Designing a minibinder for a fungal dehydratase

How does a small helical protein hold a surface that is both greasy and charged? Our target, 4a-hydroxytetrahydrobiopterin dehydratase from Boletales, offers strands, a loop and a helix where aromatic and aliphatic side chains mingle with acids and bases. A binder has to cover the former without leaving the latter buried and unpaired. All structures and binding effects here come from computation, with no experiment behind them.

The target: MTWSRVRRVSLGCYRGLAVLKPTTTESSEIQNIALDLPEIPPTPIRRTLHIRHEDLETRVRPLLSCHWHVGHVGRGVHGLEVLSINKLYSFKDFRSAVEFFDALADVQDEEDHHAHVIVDYSNVYISVHTHVAFQPISSATGESKPIKVPGLTNRDVRFAVKSEKLHQKFLEDQRAVTKVPAESARLQEWSMECLRQRYPPSRPQDVRKVEKS

The starting binder, of 94 residues: MSKEEKKELMDKAFDIDYEINKLIKSGGDKKEILKLMNEGIDLLKKVSGGYYSKKYDELKKAVKEKEKSKDNNLYALYNEIMFAVTKAYFIFAF

In silico complex, binder last:
């Protein structure tokens, strides 16, 4: 099967000298698409800190490119937004969705980190955030120590990456299907804007104080 | 309501949110933006069939309070509505 080894490239891509990325096969590309996932960050060994601004591009944006999006859990201390990262996975049928949810329970137990999960026929909708987390000191709040407020942490990134790897196995087994959400590009950009607003750049001194406390 | 009808309503809701964002970024008329926000929330009420009605009533109240306010910064309210539209899309229309 010739098409299974080489992705077709439009004539416009050729002529523009754009970066042409021919694929080896259409079938191989579907099953062997290397997700451009972030490296799994280490498990926090002390207080679980909120994701840093500096890590949004390297740890969260790759997940948004895999169609994760930002959700809203509520407001915490001092009116701080409590954000989550959310993903909808689609499956061939209900049985496959249940099998994914069951396998996902193992990931959650290994990580000691549990998400809100809705199984809706052949779809699984996931919302994950960290309930016990600490934000770096902010002079705007007048606090002299880390603020305890739920939010996004490396535990959520670890869970999301492991969820993507599990889902890839289901894609390879043809139990999952690829389904791109409507407005996916807009959702990705809006999600990054929300994250940057919630996690703006910090002064290095403020970050060092949180890490030492 | 059929899945297809819910998808059509959610397509409209996304179009409204796109227009709200454009108006905010271009310094558009506050009353027009708030009117579009109300229309978007009404679509969410319809798609959800009464599910989340407490949240949508809270958003309606927030729009009314913003209309009375001297504060012309609508971005936080836009984000709250976009969160609601996104959630409704994935739960009811995906």
């Amino acid at each position: 099967m010739t098409w299974s080894r080489v992705r077709r490239v439009s004539l416009g891509c050729y002529r523009g000298l754009a970066v042409l990325k021919p694929t080896t096969t259409e079938s191989s590309e579907i099953q062997n698409i290397a997700l451009d996932l972030p490296e799994i960050p280490p498990t926090p060994i002390r207080r679980t800190l909120h994701i840093r601004h500096e890590d949004l591009e390297t740890r969260v944006r790759p997940l948004l490119s895999c169609h994760w999006h930002v959700g809203h859990v509520g407001r915490g201390v001092h009116g701080l937004e409590v954000l989550s990262i959310n993903k909808l996975y689609s499956f061939k049928d209900f049985r496959s969705a249940v099998e994914f949810f069951d396998a996902l329970a193992d990931v959650q137990d290994e990580e000691d980190h549990h998400a809100h999960v809705i199984v809706d026929y052949s779809n699984v909708y996931i919302s994950v955030h960290t309930h016990v987390a600490f934000q770096p000191i902010s002079s705007a709040t007048g606090e002299s120590k880390p603020i305890k407020v739920p939010g996004l942490t490396n535990r959520d990134v670890r869970f999301a990456v492991k969820s993507e790897k599990l889902h890839q196995k289901f894609l390879e087994d043809q139990r999952a299907v690829t389904k791109v959400p409507a407005e996916s590009a807009r959702l990705q950009e809006w999600s990054m804007e929300c994250l940057r607003q919630r996690y703006p750049p910090s002064r290095p001194q403020d970050v060092r104080k949180v890490e030492k406390s | 309501m059929s899945k297809e009808e819910k998808k059509e309503l959610m397509d409209k809701a996304f179009d409204i949110d796109y227009e709200i964002n454009k108006l905010i970024k271009s310094g558009g008329d506050k009353k027009e933006i708030l009117k579009l926000m109300n229309e978007g929330i009404d679509l969410l009420k319809k798609v959800s069939g009464g599910y989340y009605s407490k949240k949508y009533d809270e958003l309606k109240k927030a729009v009314k309070e913003k209309e009375k306010s001297k504060d012309n910064n609508l971005y936080a309210l836009y984000n709250e509505i976009m969160f609601a539209v996104t959630k409704a899309y994935f739960i009811f229309a995906f």

The binder's fourth helix lies across the target's strands, its loop around Pro181 and its helix around Trp190, while the binder's first helix meets that same target helix. Each round edits the working design, the best so far, which at first is the starting binder.

Round 1. We change phenylalanine 14 to tyrosine, tyrosine 78 to phenylalanine and tyrosine 89 to leucine. Binder Phe14 rests on target Glu183, its backbone and Tyr78 both hydrogen-bond to target Arg186, and Tyr89 covers target Pro181 and Ala182, bonding to the latter's backbone. The predicted effect is strongly negative. No reliable binding mode emerges, perhaps because two hydrogen-bonding hydroxyls disappear at once.

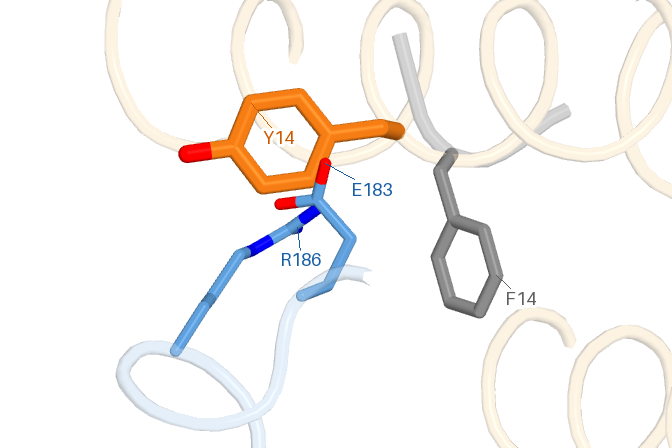
Phenylalanine 14 to tyrosine, overlaid on the earlier pose near target Glu183 and Arg186, with the old side chain gray, the new one orange and target residues blue. Here and below, any dashes link polar atoms that lie close in one sampled model; a bond that most other predictions lack is treated as absent in the text.

Round 2. Next come phenylalanine 83 to leucine and phenylalanine 94 to valine. The first ring sits among target Val70, Gly71, His72, Leu83 and Trp190; the second, ending the chain, touches target Leu88, Lys179 and Pro181. The modelled interaction gets much weaker, with no dependable pose. Both replacements stay hydrophobic but are smaller, so they may leave these surfaces poorly covered.

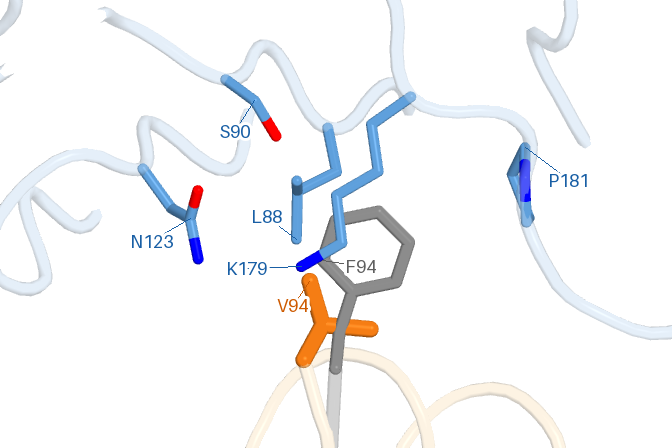
Phenylalanine 94 to valine, overlaid on the earlier pose near target Leu88, Lys179 and Pro181.

Round 3. The edits are methionine 82 to tryptophan, phenylalanine 90 to tyrosine and phenylalanine 94 to glutamine. Binder Met82 leans on target Trp190, Phe90 nestles among target His69, Leu88, Tyr125, Pro181 and Leu187, and Phe94 lies beside it on target Leu88. We get a large predicted loss and an uncertain placement. Polar groups on a largely nonpolar patch could be costly, as could the bulky tryptophan.

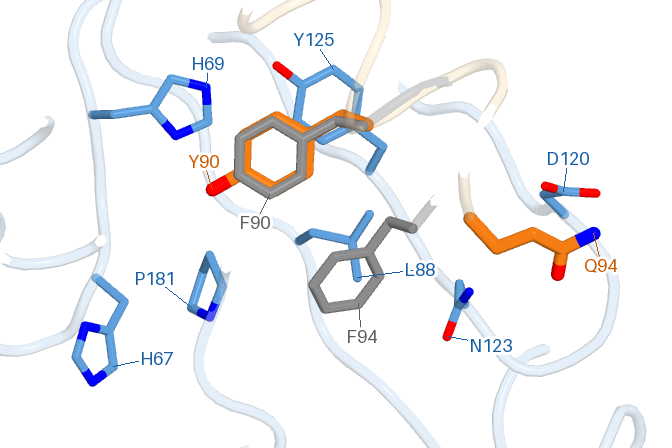
Phenylalanine 90 to tyrosine and phenylalanine 94 to glutamine, overlaid on the earlier pose near target His69, Leu88, Tyr125 and Pro181.

Round 4. Now take aspartate 17 to glutamate, isoleucine 91 to phenylalanine and phenylalanine 94 to leucine. Binder Asp17 bonds through its backbone to target Arg186, Ile91 only grazes target Asp120, and Phe94 packs by target Pro181 while its backbone bonds to target Lys179. The predicted effect is negative. Binder Phe91 reaches target Tyr125, but Glu17 has no lasting partner, and Leu94 keeps target Leu88 and Lys179 while losing Pro181 and the backbone bond. Binder Phe14 also loses its bond to target Arg186, and Tyr89 its packing on target Ala182. A looser hold on the target's loop may outweigh the new contact.

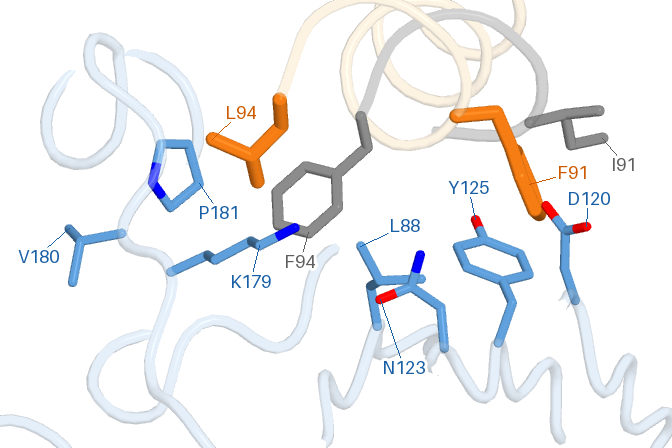
Phenylalanine 94 to leucine and isoleucine 91 to phenylalanine, with target Leu88, Tyr125, Lys179 and Pro181.

Round 5. We try asparagine 79 to leucine and methionine 82 to glutamine. The asparagine hydrogen-bonds to target Trp190 and Gln197, and the methionine packs against that tryptophan. The modelled interaction gets weaker. Binder Gln82 still touches target Trp190, but Leu79 lies against target Glu81, and Phe14 loses its bond to target Arg186. Leucine's side chain cannot replace the amide's hydrogen bonds, a plausible part of the cost.

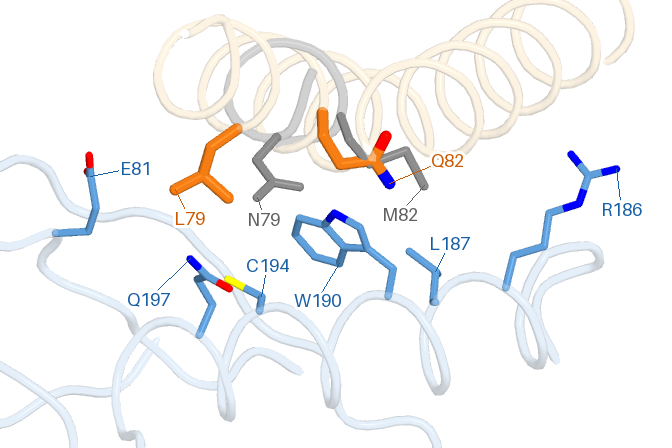
Asparagine 79 to leucine and methionine 82 to glutamine, with target Glu81, Trp190 and Gln197.

Round 6. Here the edits are tyrosine 18 to histidine, phenylalanine 90 to leucine and phenylalanine 94 to tyrosine. Binder Tyr18 lies against target Arg186, and the two phenylalanines share target Leu88 and Pro181. The result is a large predicted loss, without a trustworthy pose. Leucine may fill the space around position 90 less well than a flat ring, though either other edit could contribute.

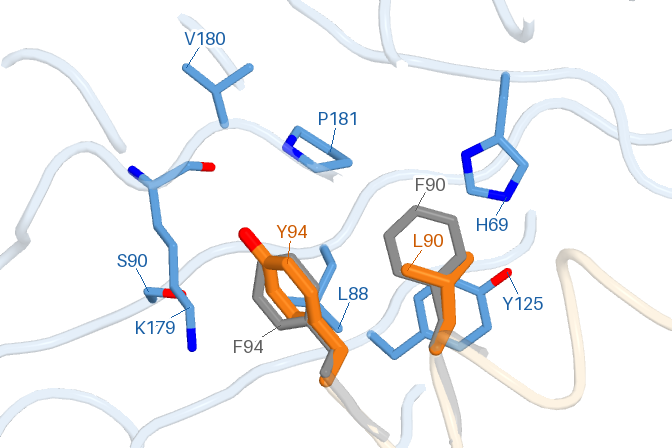
Phenylalanine 94 to tyrosine and phenylalanine 90 to leucine, overlaid on the earlier pose near target Leu88, Tyr125 and Pro181.

Round 7. We combine aspartate 17 to glutamate, methionine 82 to tyrosine and phenylalanine 90 to histidine. The original residues meet target Arg186, Trp190 and the patch around Leu88, respectively. The predicted effect is sharply negative, and the binder finds no convincing position. Histidine keeps a ring, but a smaller, polar one that may suit the target's leucines poorly.

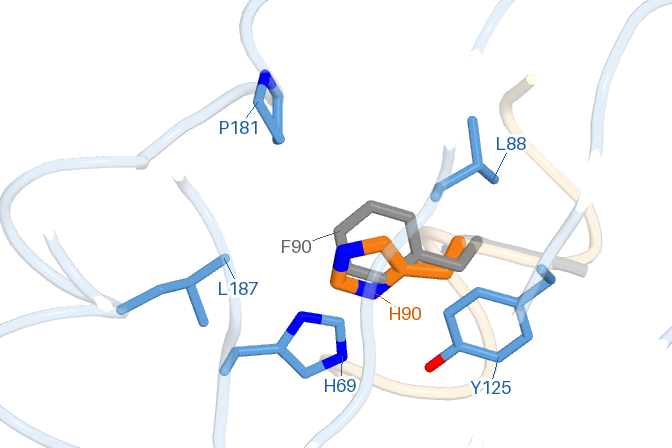
Phenylalanine 90 to histidine, overlaid on the earlier pose near target His69, Leu88, Tyr125 and Leu187.

Round 8. Consider tyrosine 18 to tryptophan with tyrosine 78 to isoleucine. Both tyrosines engage target Arg186, the first by packing and the second by a hydrogen bond. The modelled interaction becomes far weaker, and the pose is unresolved. As in round 1, position 78 loses its hydroxyl, which may matter, although the larger ring at 18 could also be responsible.

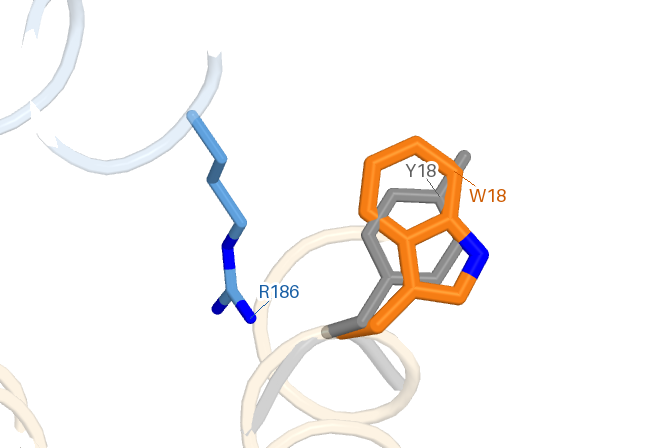
Tyrosine 18 to tryptophan, overlaid on the earlier pose beside target Arg186.

Round 9. We make tyrosine 18 to aspartate and methionine 82 to phenylalanine, replacing side chains that rest on target Arg186 and Trp190. A large predicted loss follows. The binder docks differently, with Phe82 still on target Trp190 and Asp18 lacking any stable contact. An acid might seem a natural partner for arginine, but this short one may be unable to reach it, and could be repelled by target Glu183.

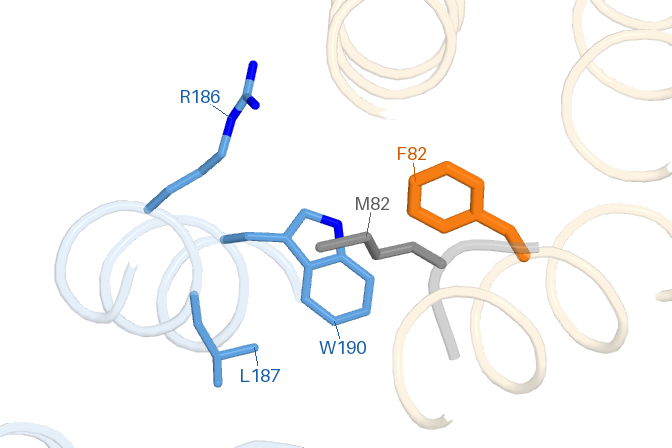
Methionine 82 to phenylalanine, with target Arg186, Leu187 and Trp190.

Round 10. This round brings tyrosine 75 to glutamine, phenylalanine 90 to glutamine and phenylalanine 94 to methionine. Binder Tyr75 hydrogen-bonds to target Glu193 and packs against target Gln197, while the phenylalanines cover target Leu88 and its neighbors. The predicted effect is heavily negative, with no credible pose. Three rings go together, and a polar amide in the greasy surroundings of position 90 is one likely cost.

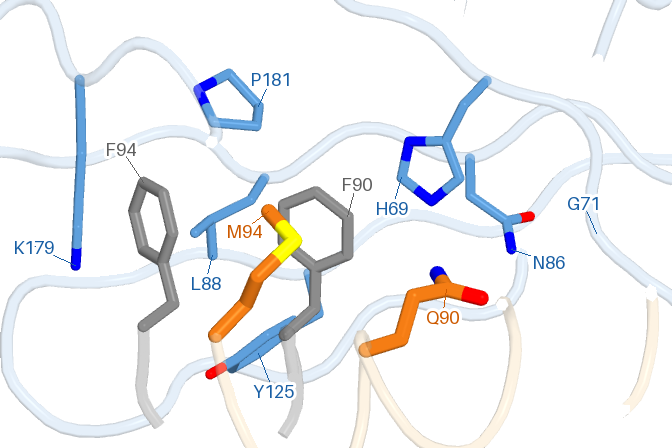
Phenylalanine 90 to glutamine and phenylalanine 94 to methionine, with target His69, Leu88, Tyr125 and Pro181.

Round 11. On the first helix we change aspartate 17 to glutamine and lysine 25 to tyrosine. The aspartate's backbone bonds to target Arg186, and the lysine forms a salt bridge with target Glu193. The modelled interaction weakens greatly, and no clear placement remains. Both edits remove a charge opposite to that of the target partner, which may reduce electrostatic attraction.

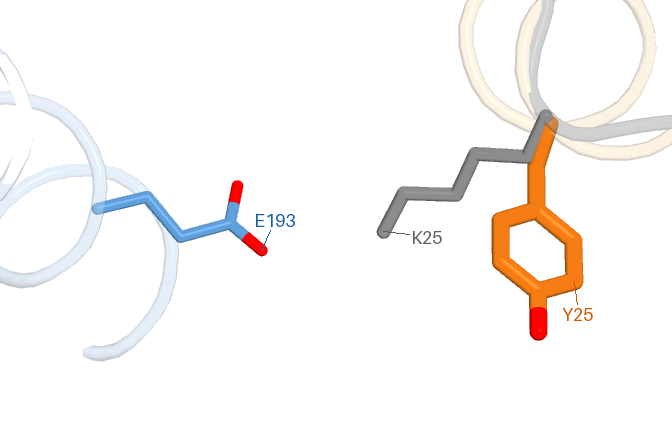
Lysine 25 to tyrosine, overlaid on the earlier pose beside target Glu193.

Round 12. The edits are aspartate 17 to glutamate, lysine 61 to glutamate and threonine 86 to valine. Binder Asp17 has its backbone bond to target Arg186, Lys61 on the third helix has no regular target partner, and Thr86 touches target His69 and Leu187. This gives a predicted gain. Binder Val86 keeps both contacts and adds target Trp190, while neither glutamate holds a target contact. Valine has threonine's shape with a methyl replacing the hydroxyl, which plausibly suits these nonpolar neighbors, though its share is not isolated. All three edits enter the working design.

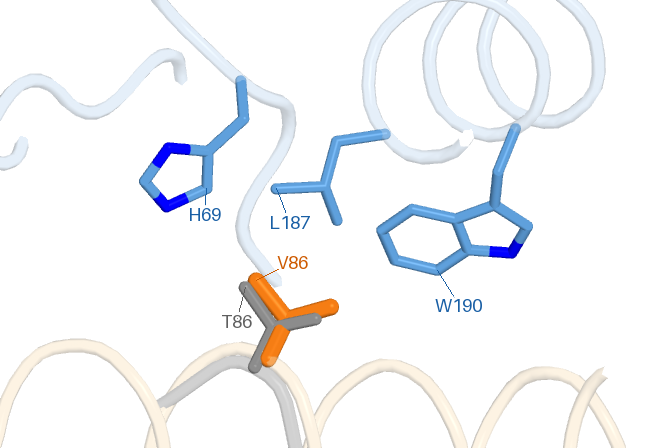
Threonine 86 to valine, with target His69, Leu187 and Trp190.

Round 13. From there we try valine 86 to alanine and phenylalanine 90 to methionine. Both old side chains touch target His69 and Leu187; the valine also meets target Trp190, and the ring target Leu88 and Tyr125. The predicted loss is large, and the pose cannot be trusted. Trimming two neighbors along the helix probably leaves a gap in the packing.

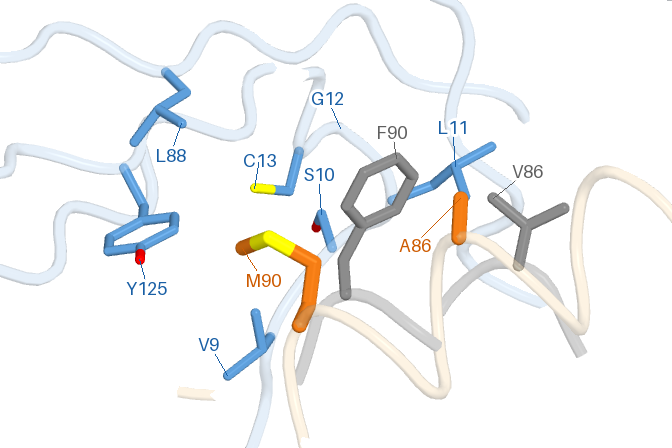
Phenylalanine 90 to methionine and valine 86 to alanine, with target Val9 through Cys13, Leu88 and Tyr125.

Round 14. Next are phenylalanine 83 to tyrosine, phenylalanine 90 to methionine and phenylalanine 92 to leucine. Binder Phe83 fills its site by target Trp190, now including Cys194, Phe90 covers the patch around target Leu88, and Phe92 makes no consistent target contact. The modelled interaction gets much weaker. The binder shifts: Tyr83 keeps target Gly71, His72 and Trp190 but loses Val70, Leu83 and Cys194, while Met90 trades target Leu187 for Pro181. Binder Leu92 remains unengaged. The added hydroxyl may keep the ring at 83 from seating fully.

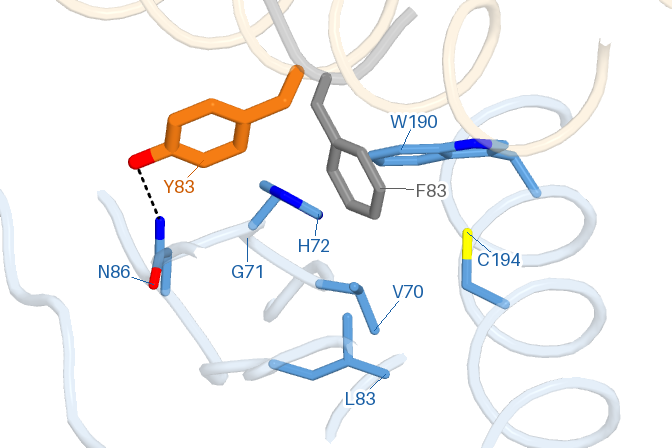
Phenylalanine 83 to tyrosine, with target Val70, Gly71, His72, Leu83, Trp190 and Cys194.

Round 15. We change tyrosine 18 to lysine and phenylalanine 94 to methionine. The tyrosine rests on target Arg186, and in the working design the phenylalanine touches only target Lys179. The predicted effect is positive. In a shifted pose, binder Lys18 still packs along target Arg186 and forms a salt bridge with target Glu183. Binder Met94 reaches target Leu88, Lys179 and Pro181, restoring the backbone bond to Lys179. Target Arg186 gains packing and a salt bridge from binder Glu17 and a hydrogen bond from Tyr78. Meanwhile, binder Lys25 and Tyr75 release target Glu193, and Phe14 leaves target Leu187. Paired charges and a flexible terminal side chain may together outweigh those losses. Both edits are carried forward.

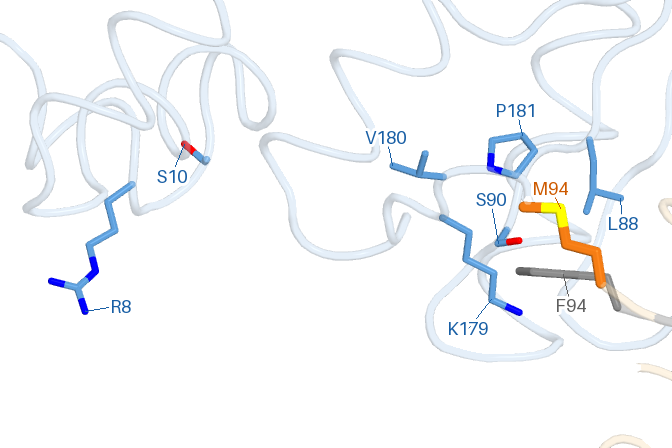
Phenylalanine 94 to methionine, with target Leu88, Lys179, Val180 and Pro181.

Round 16. We make phenylalanine 14 to tyrosine, glutamate 17 to proline and phenylalanine 90 to alanine. Binder Phe14 lies on target Glu183, Glu17 pairs with target Arg186, and Phe90 spans target His69, Leu88, Tyr125, Pro181 and Leu187. We see a large predicted loss, with no reliable pose. Proline removes the charge and may distort the helix, while alanine would leave most of the ring's space empty.

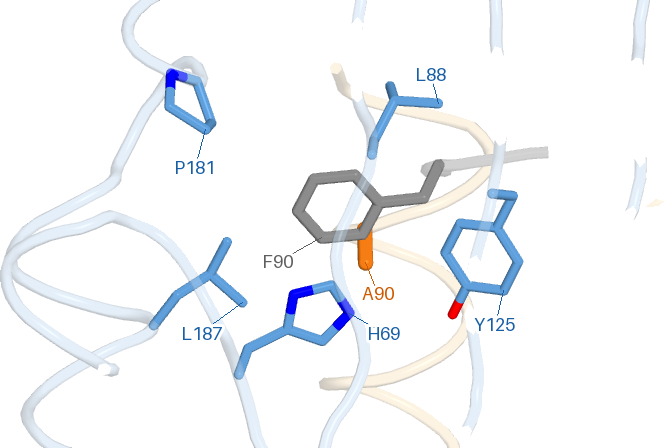
Phenylalanine 90 to alanine, overlaid on the earlier pose near target His69, Leu88, Tyr125, Pro181 and Leu187.

The best design overall is the one from round 15, carrying Glu17, Lys18, Glu61, Val86 and Met94. Its modelled interaction is far stronger than the starting binder's, and its interface is predicted with confidence.

Its sequence: MSKEEKKELMDKAFDIEKEINKLIKSGGDKKEILKLMNEGIDLLKKVSGGYYSKKYDELKEAVKEKEKSKDNNLYALYNEIMFAVVKAYFIFAM

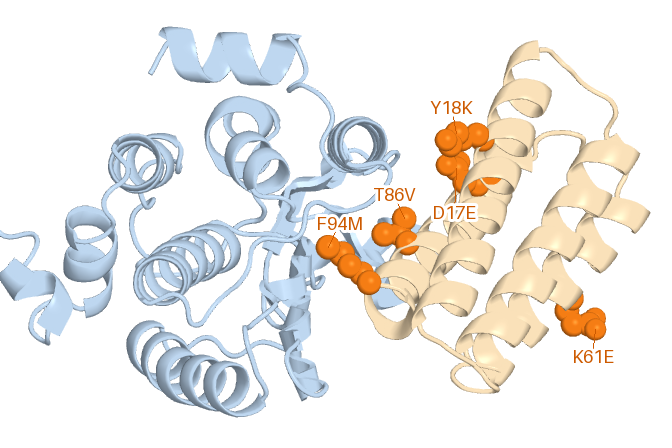
The final complex, with the target pale blue, the binder pale orange and side chains that differ from the start as orange spheres.

So what does this target want? With edits always made in groups, our answers are inferences. The predictions favor a hydrophobic stripe along the binder's fourth helix: Phe83 between the target's strands and Trp190, Val86 against target Leu187, and Phe90 over target Leu88 and Tyr125. Binder Met82 covers target Trp190, Ile91 touches target Tyr125, and Met94 extends the stripe to the target's loop.

Around that stripe, they favor well-placed polar partners: binder Tyr78 for target Arg186, Asn79 for target Trp190, Tyr75 for target Gln197 and Tyr89 for the backbone of target Ala182. On the first helix, they favor long, oppositely charged side chains, Glu17 facing target Arg186 and Lys18 facing target Glu183. Glutamate at 17 forms its bridge only after the pose shifts, so context matters.

The predictions argue against shrinking the rings at binder positions 83 and 90 or making them polar, putting a bulky aromatic at 82, or removing the hydrogen-bonding groups at 78 and 79.